# A nanobody on a DUF2171 domain: reading the interface one change at a time

The target is a DUF2171 domain-containing protein from Pseudomonadota, and the binder is a nanobody, a single antibody domain that reaches its target mostly through three loops: CDR1, CDR2 and CDR3.

Target sequence: MVDKSEIKEHAEVVDNNGNIVGVVDHLEGDHEIKLAKNAPESGGQHHLIPISWVDRIEENQVVLSKSISEVEQNWKAI

Starting nanobody: EVQLVESGGGLVQPGGSLRLSCTTSTSLSNIDENGWYRQAPGKQRELVASIFNDEYKNYADSMKGRFTISRDNARNTVFLEMNNLTTEDTAVYYCNAKIYVRRGVRDDYWGQGTQVTVSS

Folding the sequences together gives this model.
Amino acid sequence: MVDKSEIKEHAEVVDNNGNIVGVVDHLEGDHEIKLAKNAPESGGQHHLIPISWVDRIEENQVVLSKSISEVEQNWKAI
Amino acid sequence: EVQLVESGGGLVQPGGSLRLSCTTSTSLSNIDENGWYRQAPGKQRELVASIFNDEYKNYADSMKGRFTISRDNARNTVFLEMNNLTTEDTAVYYCNAKIYVRRGVRDDYWGQGTQVTVSS
């Protein structure tokens, strides 16, 4: 599991095929990433995703182990 | 194709101020994030400040308190107010726009840059 200190604000968040899911707004608590609300499928809301979904960090990109569809089906609107 | 045009660069003495402007060819409401980046000779391009469509702002740590980013939606213009400049701020400053062009795809658009030179 990637350590939360490796996740930078404003980092791009991409799925397991390189599709952009969104951008990190900030870390929420110890276990979640709050995404910025401007991605097309966000509906103007911030969303939380678990840090456990992060596969790796590449050049300040947060790479998830899930597809964009899986993320959008399971993320939590706030 | 989105076009970005920077202006406002120039020569300034240490302690001085400059205001950079970046005019976009599309409404700012279509842009997810605007940013100002800079590149000094022999260094990598680095983020200076960015502003999201919802007005959330981020500043590089070394710029906090000296630089202010803002947007004017009516004029399709993004600004960078730079105060208390030092020779370390000498660089080419680039305007950036990040735009979702479709689900899963966010493209970067860049201006050609404007030179800021801080010298006594």

Residues are numbered sequentially along each chain as shown, so the nanobody numbers will not match standard antibody schemes. Every structure and every effect on binding described here comes from computation; nothing was measured at the bench.

The site on the target is mixed. Its strands offer His10, Glu12 and the run from Val21 to Asp25. Loops add Asn19, Ile20 and the stretch from Ala36 to Glu41, while a helix contributes Ile68, Ser69 and Glu72. Greasy patches therefore sit beside acidic ones.

In the starting model, CDR3 does most of the work. The nanobody's Tyr100 lies against the target's Ile20, Asn38, Ala39 and Pro40. Arg103 reaches Glu41, Ile68, Ser69 and Glu72, Gly104 pairs backbone to backbone with Ile20, and Arg106 forms a salt bridge with Glu12. From CDR2, Phe52 and Tyr56 rest on His10, and in CDR1 Asp32 hydrogen-bonds to Asn38. Each mutant below is compared with the running best, which at first is this starting design.

## CDR2 beside His10

The first mutant takes Tyr56 to His, in CDR2. It comes out ahead in the prediction and becomes the running best. Tyr56 lies against the target's His10, and His56 does the same with a smaller, more polar ring. The listed contact is unchanged, so it does not explain the gain. What can be said is that this spot tolerates the loss of tyrosine's bulk.

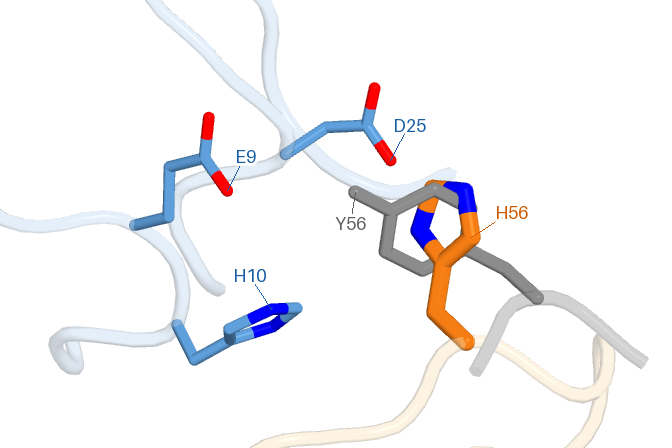
Tyr56 to His, with the old side chain in gray, the new one in orange and the target's Glu9, His10 and Asp25 in blue. The close-ups each come from a single predicted structure, whose polar contacts are dashed; the discussion ignores those that don't recur across predictions.

## The CDR3 loop

Next, Gly104 becomes Arg, in the middle of CDR3. This mutant comes out far behind in the prediction, and the running best stays put. Gly104 meets the target through its backbone, in a hydrogen bond with the backbone of Ile20. With Arg104, the model no longer settles on a dependable placement, so there are no new contacts to read. A likely reason is size: glycine has no side chain, and arginine brings a long one to a place where the two chains run close.

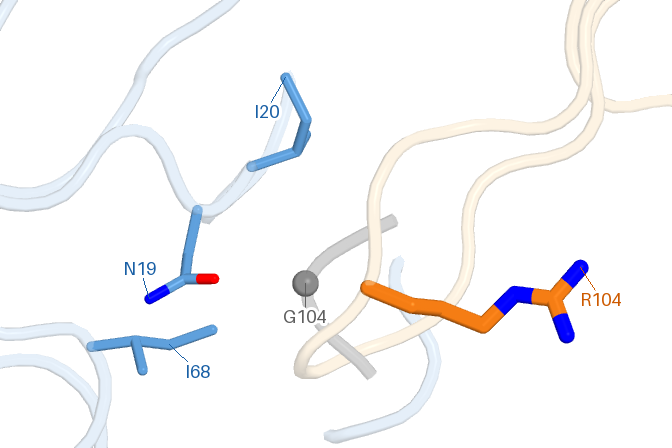
Gly104 to Arg, laid onto the earlier design's pose, with the target's Asn19, Ile20 and Ile68.

Two residues along, Arg106 is changed to Tyr. The result is again far behind in the prediction, so Arg106 is kept. In the running best this arginine holds a salt bridge with the target's Glu12 and lies along Ile20 and Val23. Tyrosine could still offer a surface to the two greasy residues, but it carries no positive charge for Glu12, which probably matters here. The predicted complex loses its definition.

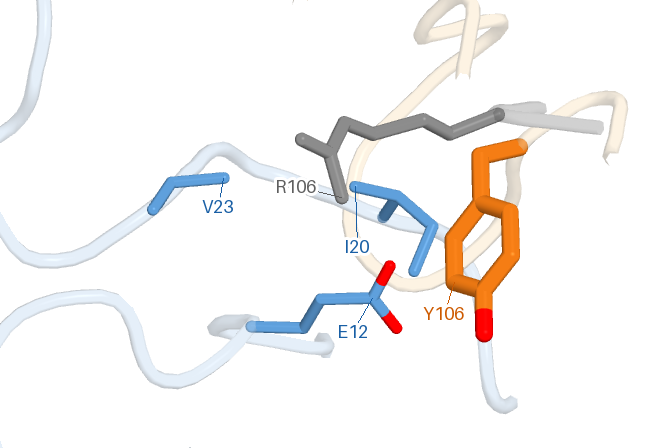
Arg106 to Tyr, laid onto the earlier design's pose, with the target's Glu12, Ile20 and Val23.

Arg102 to Ile follows, at a CDR3 position that makes only glancing contact with the target's Pro40. It nevertheless comes out far behind in the prediction, and the change is dropped. So slight a contact does not account for so large a drop. The arginine may matter in some way a contact list does not capture, but that remains open.

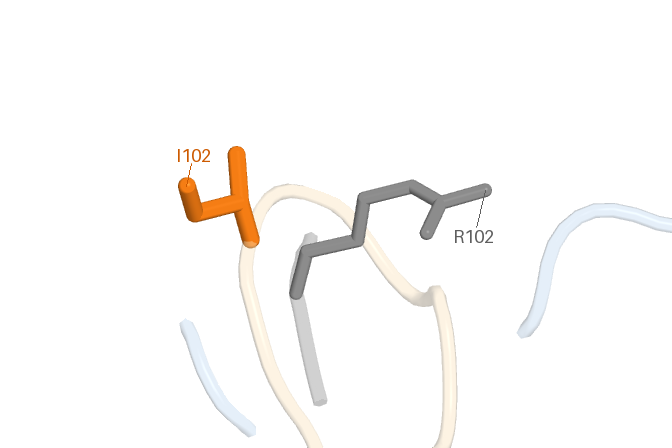
Arg102 to Ile, where no target residue is close enough to be drawn.

Arg106 is then tested once more, this time as Gly. The mutant falls far behind in the prediction, and the running best is unchanged. Glycine removes the whole side chain: the charge that answers the target's Glu12 and the length that covers Ile20 and Val23. Losing both is a plausible reason that the modelled interface no longer holds together.

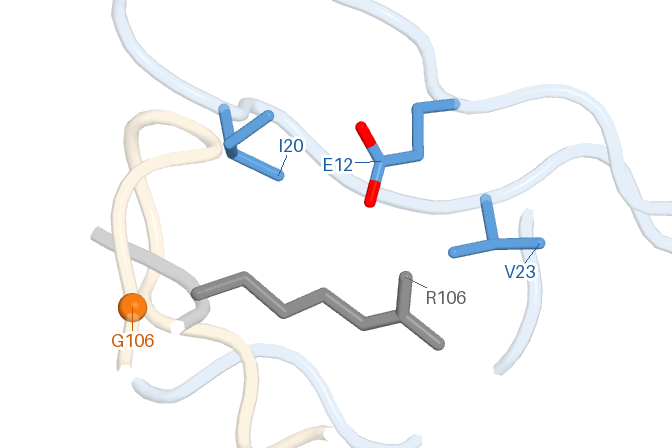
Arg106 to Gly, laid onto the earlier design's pose, with the target's Glu12, Ile20 and Val23.

At the start of the contacting stretch of CDR3, Tyr100 becomes Val. This one also comes out far behind in the prediction and is not carried forward. Tyr100 spreads over the target's Asn38, Ala39 and Pro40. Valine is greasy but small and lacks an aromatic ring, so it probably covers too little of that loop. No reliable pose emerges.

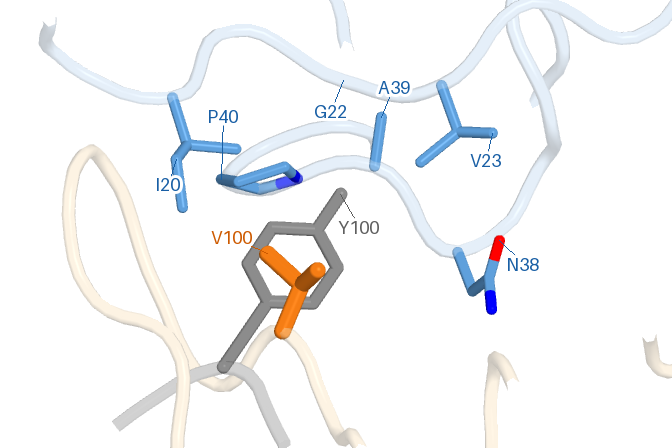
Tyr100 to Val, with the target's Ile20, Gly22, Val23, Asn38, Ala39 and Pro40.

A larger greasy residue comes next at the same position: Tyr100 to Leu. It too is far behind in the prediction, leaving Tyr100 in place. Leucine has more bulk than valine but is still not aromatic. Taken together, the two suggest that greasiness alone is not enough against Asn38, Ala39 and Pro40, and that a flat ring may be what the loop favors.

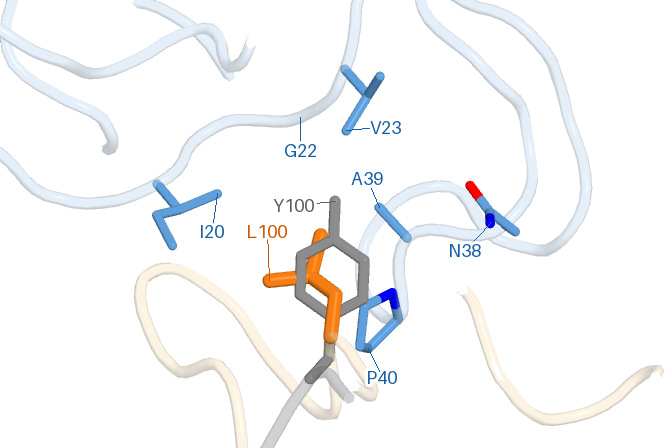
Tyr100 to Leu, with the target's Ile20, Gly22, Val23, Asn38, Ala39 and Pro40.

Arg103 to Trp puts a large aromatic where a charged side chain had been. The prediction places it far behind, and the running best keeps its arginine. Arg103 has a salt bridge with the target's Glu72, a hydrogen bond to Ser69, and contact with Glu41 and Ile68. Tryptophan might suit Ile68, but it has no positive charge to offer a neighborhood with two glutamates, a likely cause of the collapse in the model.

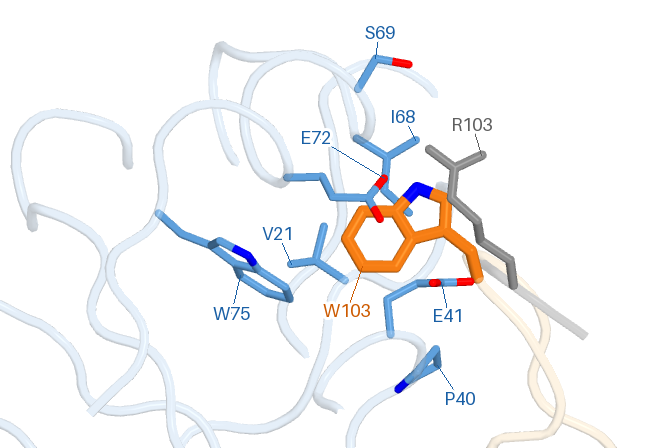
Arg103 to Trp, with the target's Val21, Pro40, Glu41, Ile68, Ser69, Glu72 and Trp75.

## The outer edge of CDR2

Attention returns to CDR2, where Lys57 becomes Arg. The mutant comes out level with the running best in the prediction, so the design stays as it was. Lys57 only brushes the target's His10, and Arg57 keeps no steady contact at all. Swapping one positive side chain for another, at a place that contributes little, would be expected to change little.

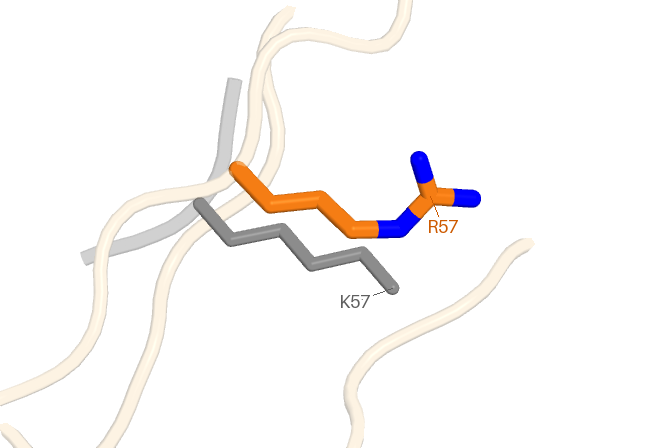
Lys57 to Arg, where no target residue is close enough to be drawn.

## CDR3 again: Tyr100, Gly104 and Arg106

Back at position 100, Tyr becomes Arg. The mutant comes out far behind in the prediction, and Tyr100 remains. Arginine is long enough to reach across the loop of Asn38, Ala39 and Pro40, but it swaps an aromatic ring for a charged end. That is probably a poor match for Ala39 and Pro40, and the model finds no trustworthy arrangement.

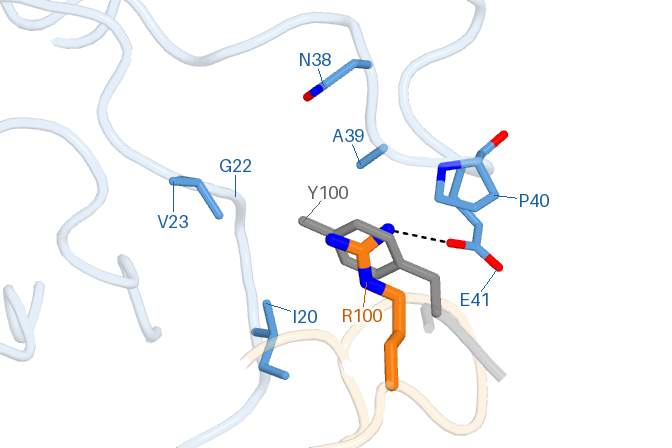
Tyr100 to Arg, with the target's Ile20, Gly22, Val23, Asn38, Ala39, Pro40 and Glu41.

Gly104 to Glu tries an acidic side chain where the CDR3 backbone pairs with the target's Ile20. It lands far behind in the prediction and is set aside. Arginine, of opposite charge, met the same fate here, so the sign of the charge is unlikely to be the whole story. The shared feature is a sizeable side chain in place of none.

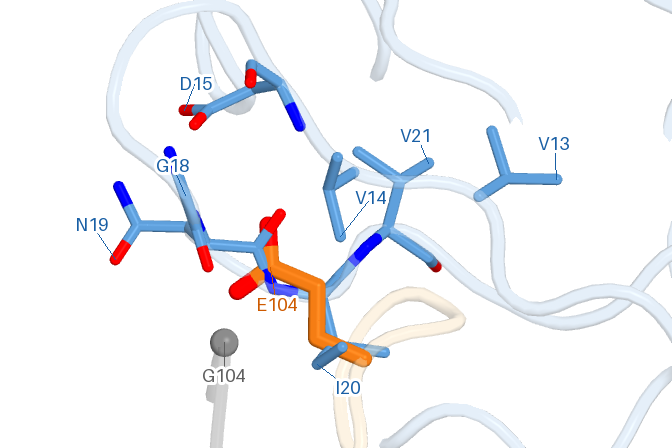
Gly104 to Glu, laid onto the earlier design's pose, with the target's Val13, Val14, Asp15, Gly18, Asn19, Ile20 and Val21.

A smaller, uncharged option is Gly104 to Thr. Even so, the mutant comes out far behind in the prediction, and glycine stays. Threonine has a backbone that could in principle make the same bond to Ile20, yet the pose becomes unreliable. This fits the idea that even a modest side chain is too much at this point.

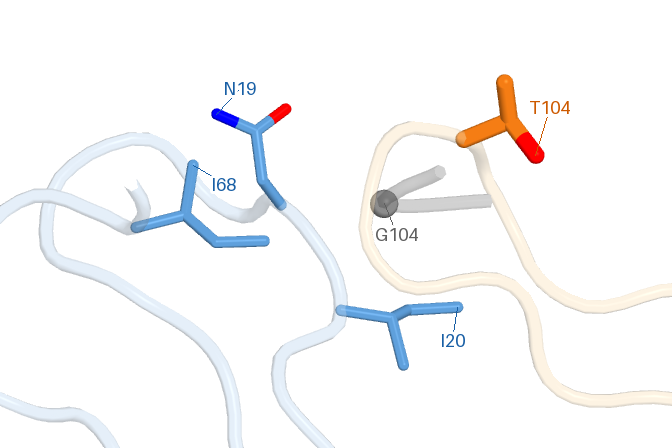
Gly104 to Thr, with the target's Asn19, Ile20 and Ile68.

Tyr100 to Glu brings a negative charge to the position facing Asn38, Ala39 and Pro40. Its place in the prediction is far behind the running best, which is unchanged. Like arginine, glutamate gives up the ring for a charge, and it probably suits the greasy part of this loop no better. The interface is again left undefined.

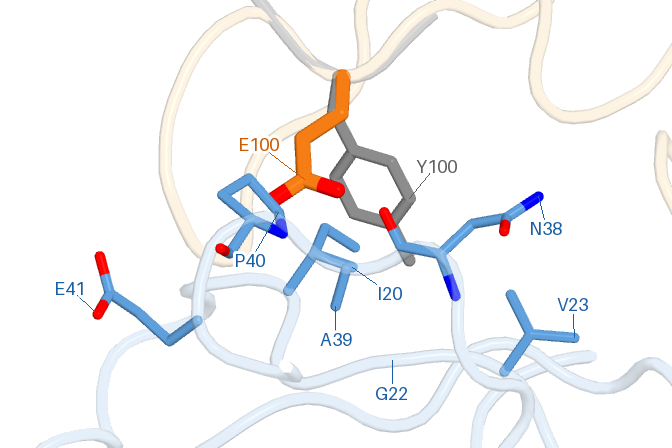
Tyr100 to Glu, laid onto the earlier design's pose, with the target's Ile20, Gly22, Val23, Asn38, Ala39, Pro40 and Glu41.

The same residue is now changed to another aromatic, Tyr100 to Trp. This mutant comes out ahead in the prediction and becomes the running best. Trp100 keeps the contacts with Asn38, Ala39 and Pro40 and extends to the target's Ile20 and Gly22. Its larger ring system is the likely reason for the wider reach.

The surroundings shift too. The nanobody's Glu33 and Tyr37 gain hydrogen bonds to His10, and Leu47 comes to rest against it, while Phe52 and His56 let go of it. Arg106 no longer touches Ile20. The gain therefore comes with a rearrangement, not just one better side chain.

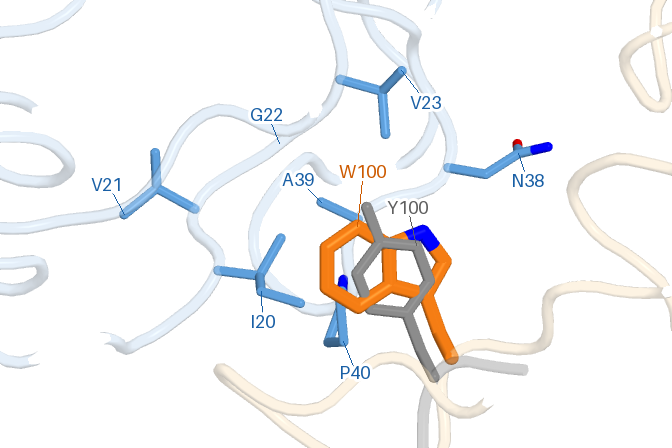
Tyr100 to Trp, with the target's Ile20, Val21, Gly22, Val23, Asn38, Ala39 and Pro40.

With Trp100 in place, Arg106 becomes Phe. The change comes out far behind in the prediction and is not kept. Arg106 now bridges to the target's Glu12 and lies against Val23. Phenylalanine could suit the valine but leaves the glutamate without a partner. Tyrosine and glycine, also uncharged, failed here in the same way.

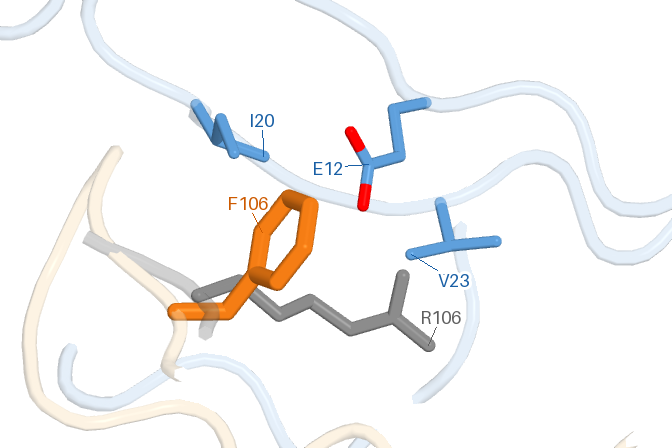
Arg106 to Phe, laid onto the earlier design's pose, with the target's Glu12, Ile20 and Val23.

Gly104 to Ile puts a branched, greasy side chain beside the target's own Ile20. Far behind in the prediction, it leaves the running best untouched. Greasy neighbors nearby do not rescue it, and the bulk of isoleucine is again the probable problem.

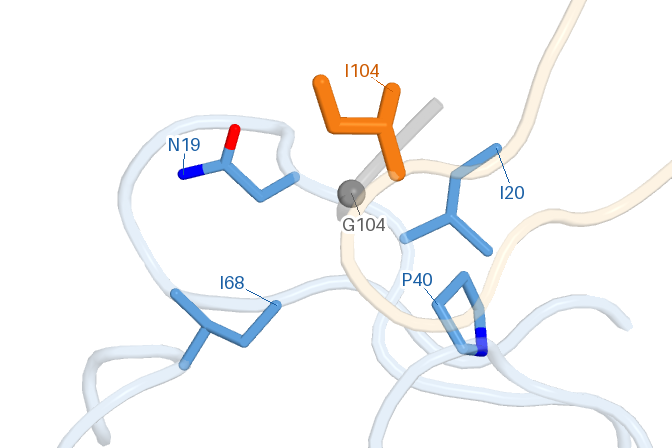
Gly104 to Ile, laid onto the earlier design's pose, with the target's Asn19, Ile20, Pro40 and Ile68.

Gly104 to Asn offers a compact polar side chain instead. It also comes out far behind in the prediction, and Gly104 stays. Positive, negative, polar and greasy replacements have now all lost the modelled pose, which makes the absence of a side chain the simplest common thread.

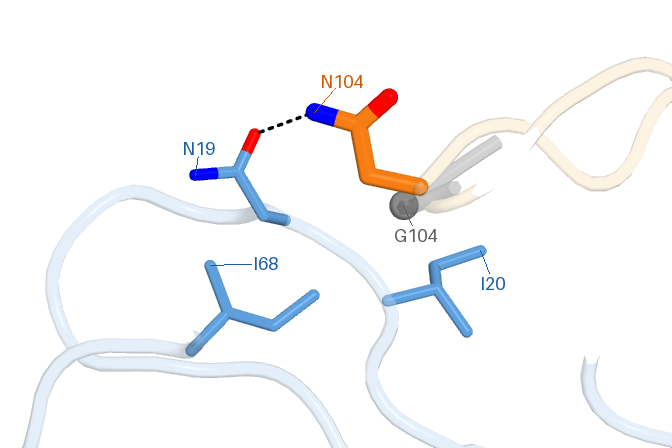
Gly104 to Asn, with the target's Asn19, Ile20 and Ile68.

## CDR2 facing Asn38

In CDR2, Asn53 becomes Asp, a change of almost no size that adds a negative charge. It comes out far ahead in the prediction and becomes the running best. Asn53 has only a marginal contact with the target's Asn38, whereas Asp53 hydrogen-bonds to it, a plausible part of the gain.

Other contacts move as well. Phe52 returns to His10, and His56 now hydrogen-bonds to it, while Tyr37 and Leu47 lose their hold on the same residue. The new bond at Asn38 is thus unlikely to be the only contribution.

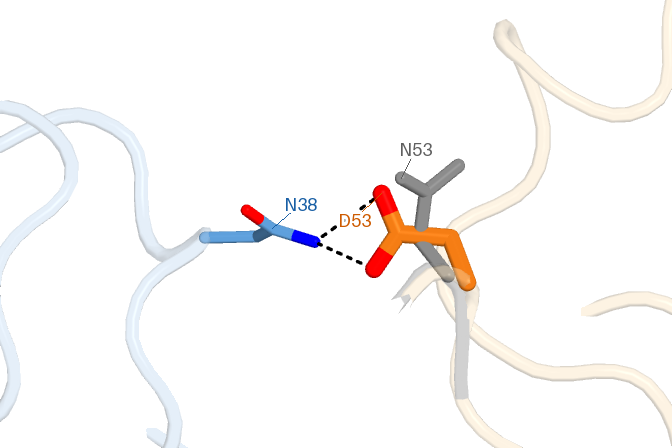
Asn53 to Asp, with the target's Asn38.

## The finished interface

The overall best design is this last one, which carries three changes from the start: Tyr56 to His, Tyr100 to Trp and Asn53 to Asp. It comes out far ahead of the starting nanobody in the prediction, with a confidently modelled interface.

Final nanobody: EVQLVESGGGLVQPGGSLRLSCTTSTSLSNIDENGWYRQAPGKQRELVASIFDDEHKNYADSMKGRFTISRDNARNTVFLEMNNLTTEDTAVYYCNAKIWVRRGVRDDYWGQGTQVTVSS

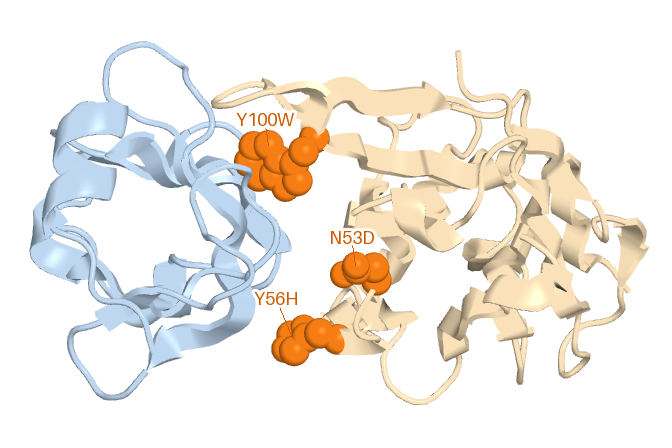
The whole final complex, with the target in pale blue, the binder in pale orange and the side chains that differ from the start as orange spheres.

## What this target wants from a binder

The predictions favor a CDR3 that stays largely as it began. Position 100 calls for a broad aromatic against Asn38, Ala39 and Pro40. Tryptophan is preferred to tyrosine, while small or greasy non-aromatic side chains and charged ones are best avoided. Positions 103 and 106 each appear to need a positive charge, the first for Glu72 and the second for Glu12. Aromatic replacements fail at both, though lysine was never tried at either. Position 104 favors glycine, since all five side chains tested there lose the pose. Arg102 is also worth keeping, although its contacts do not say why.

CDR2 is where polar tuning pays in the model. Aspartate at 53 suits Asn38, and histidine at 56 is favored near His10. In the final model His56 hydrogen-bonds to both His10 and the backbone of Asp25, though its first gain came without any such new contact. Position 57 seems indifferent to a swap between lysine and arginine.

One caution concerns further acidic changes in CDR2. The nanobody's Asp54 forms a salt bridge with the target's Lys37 but also sits near Asp25, which has the same charge. More negative charge on that side could cost as much as it gains. Whether any of these designs truly binds remains a question for experiment.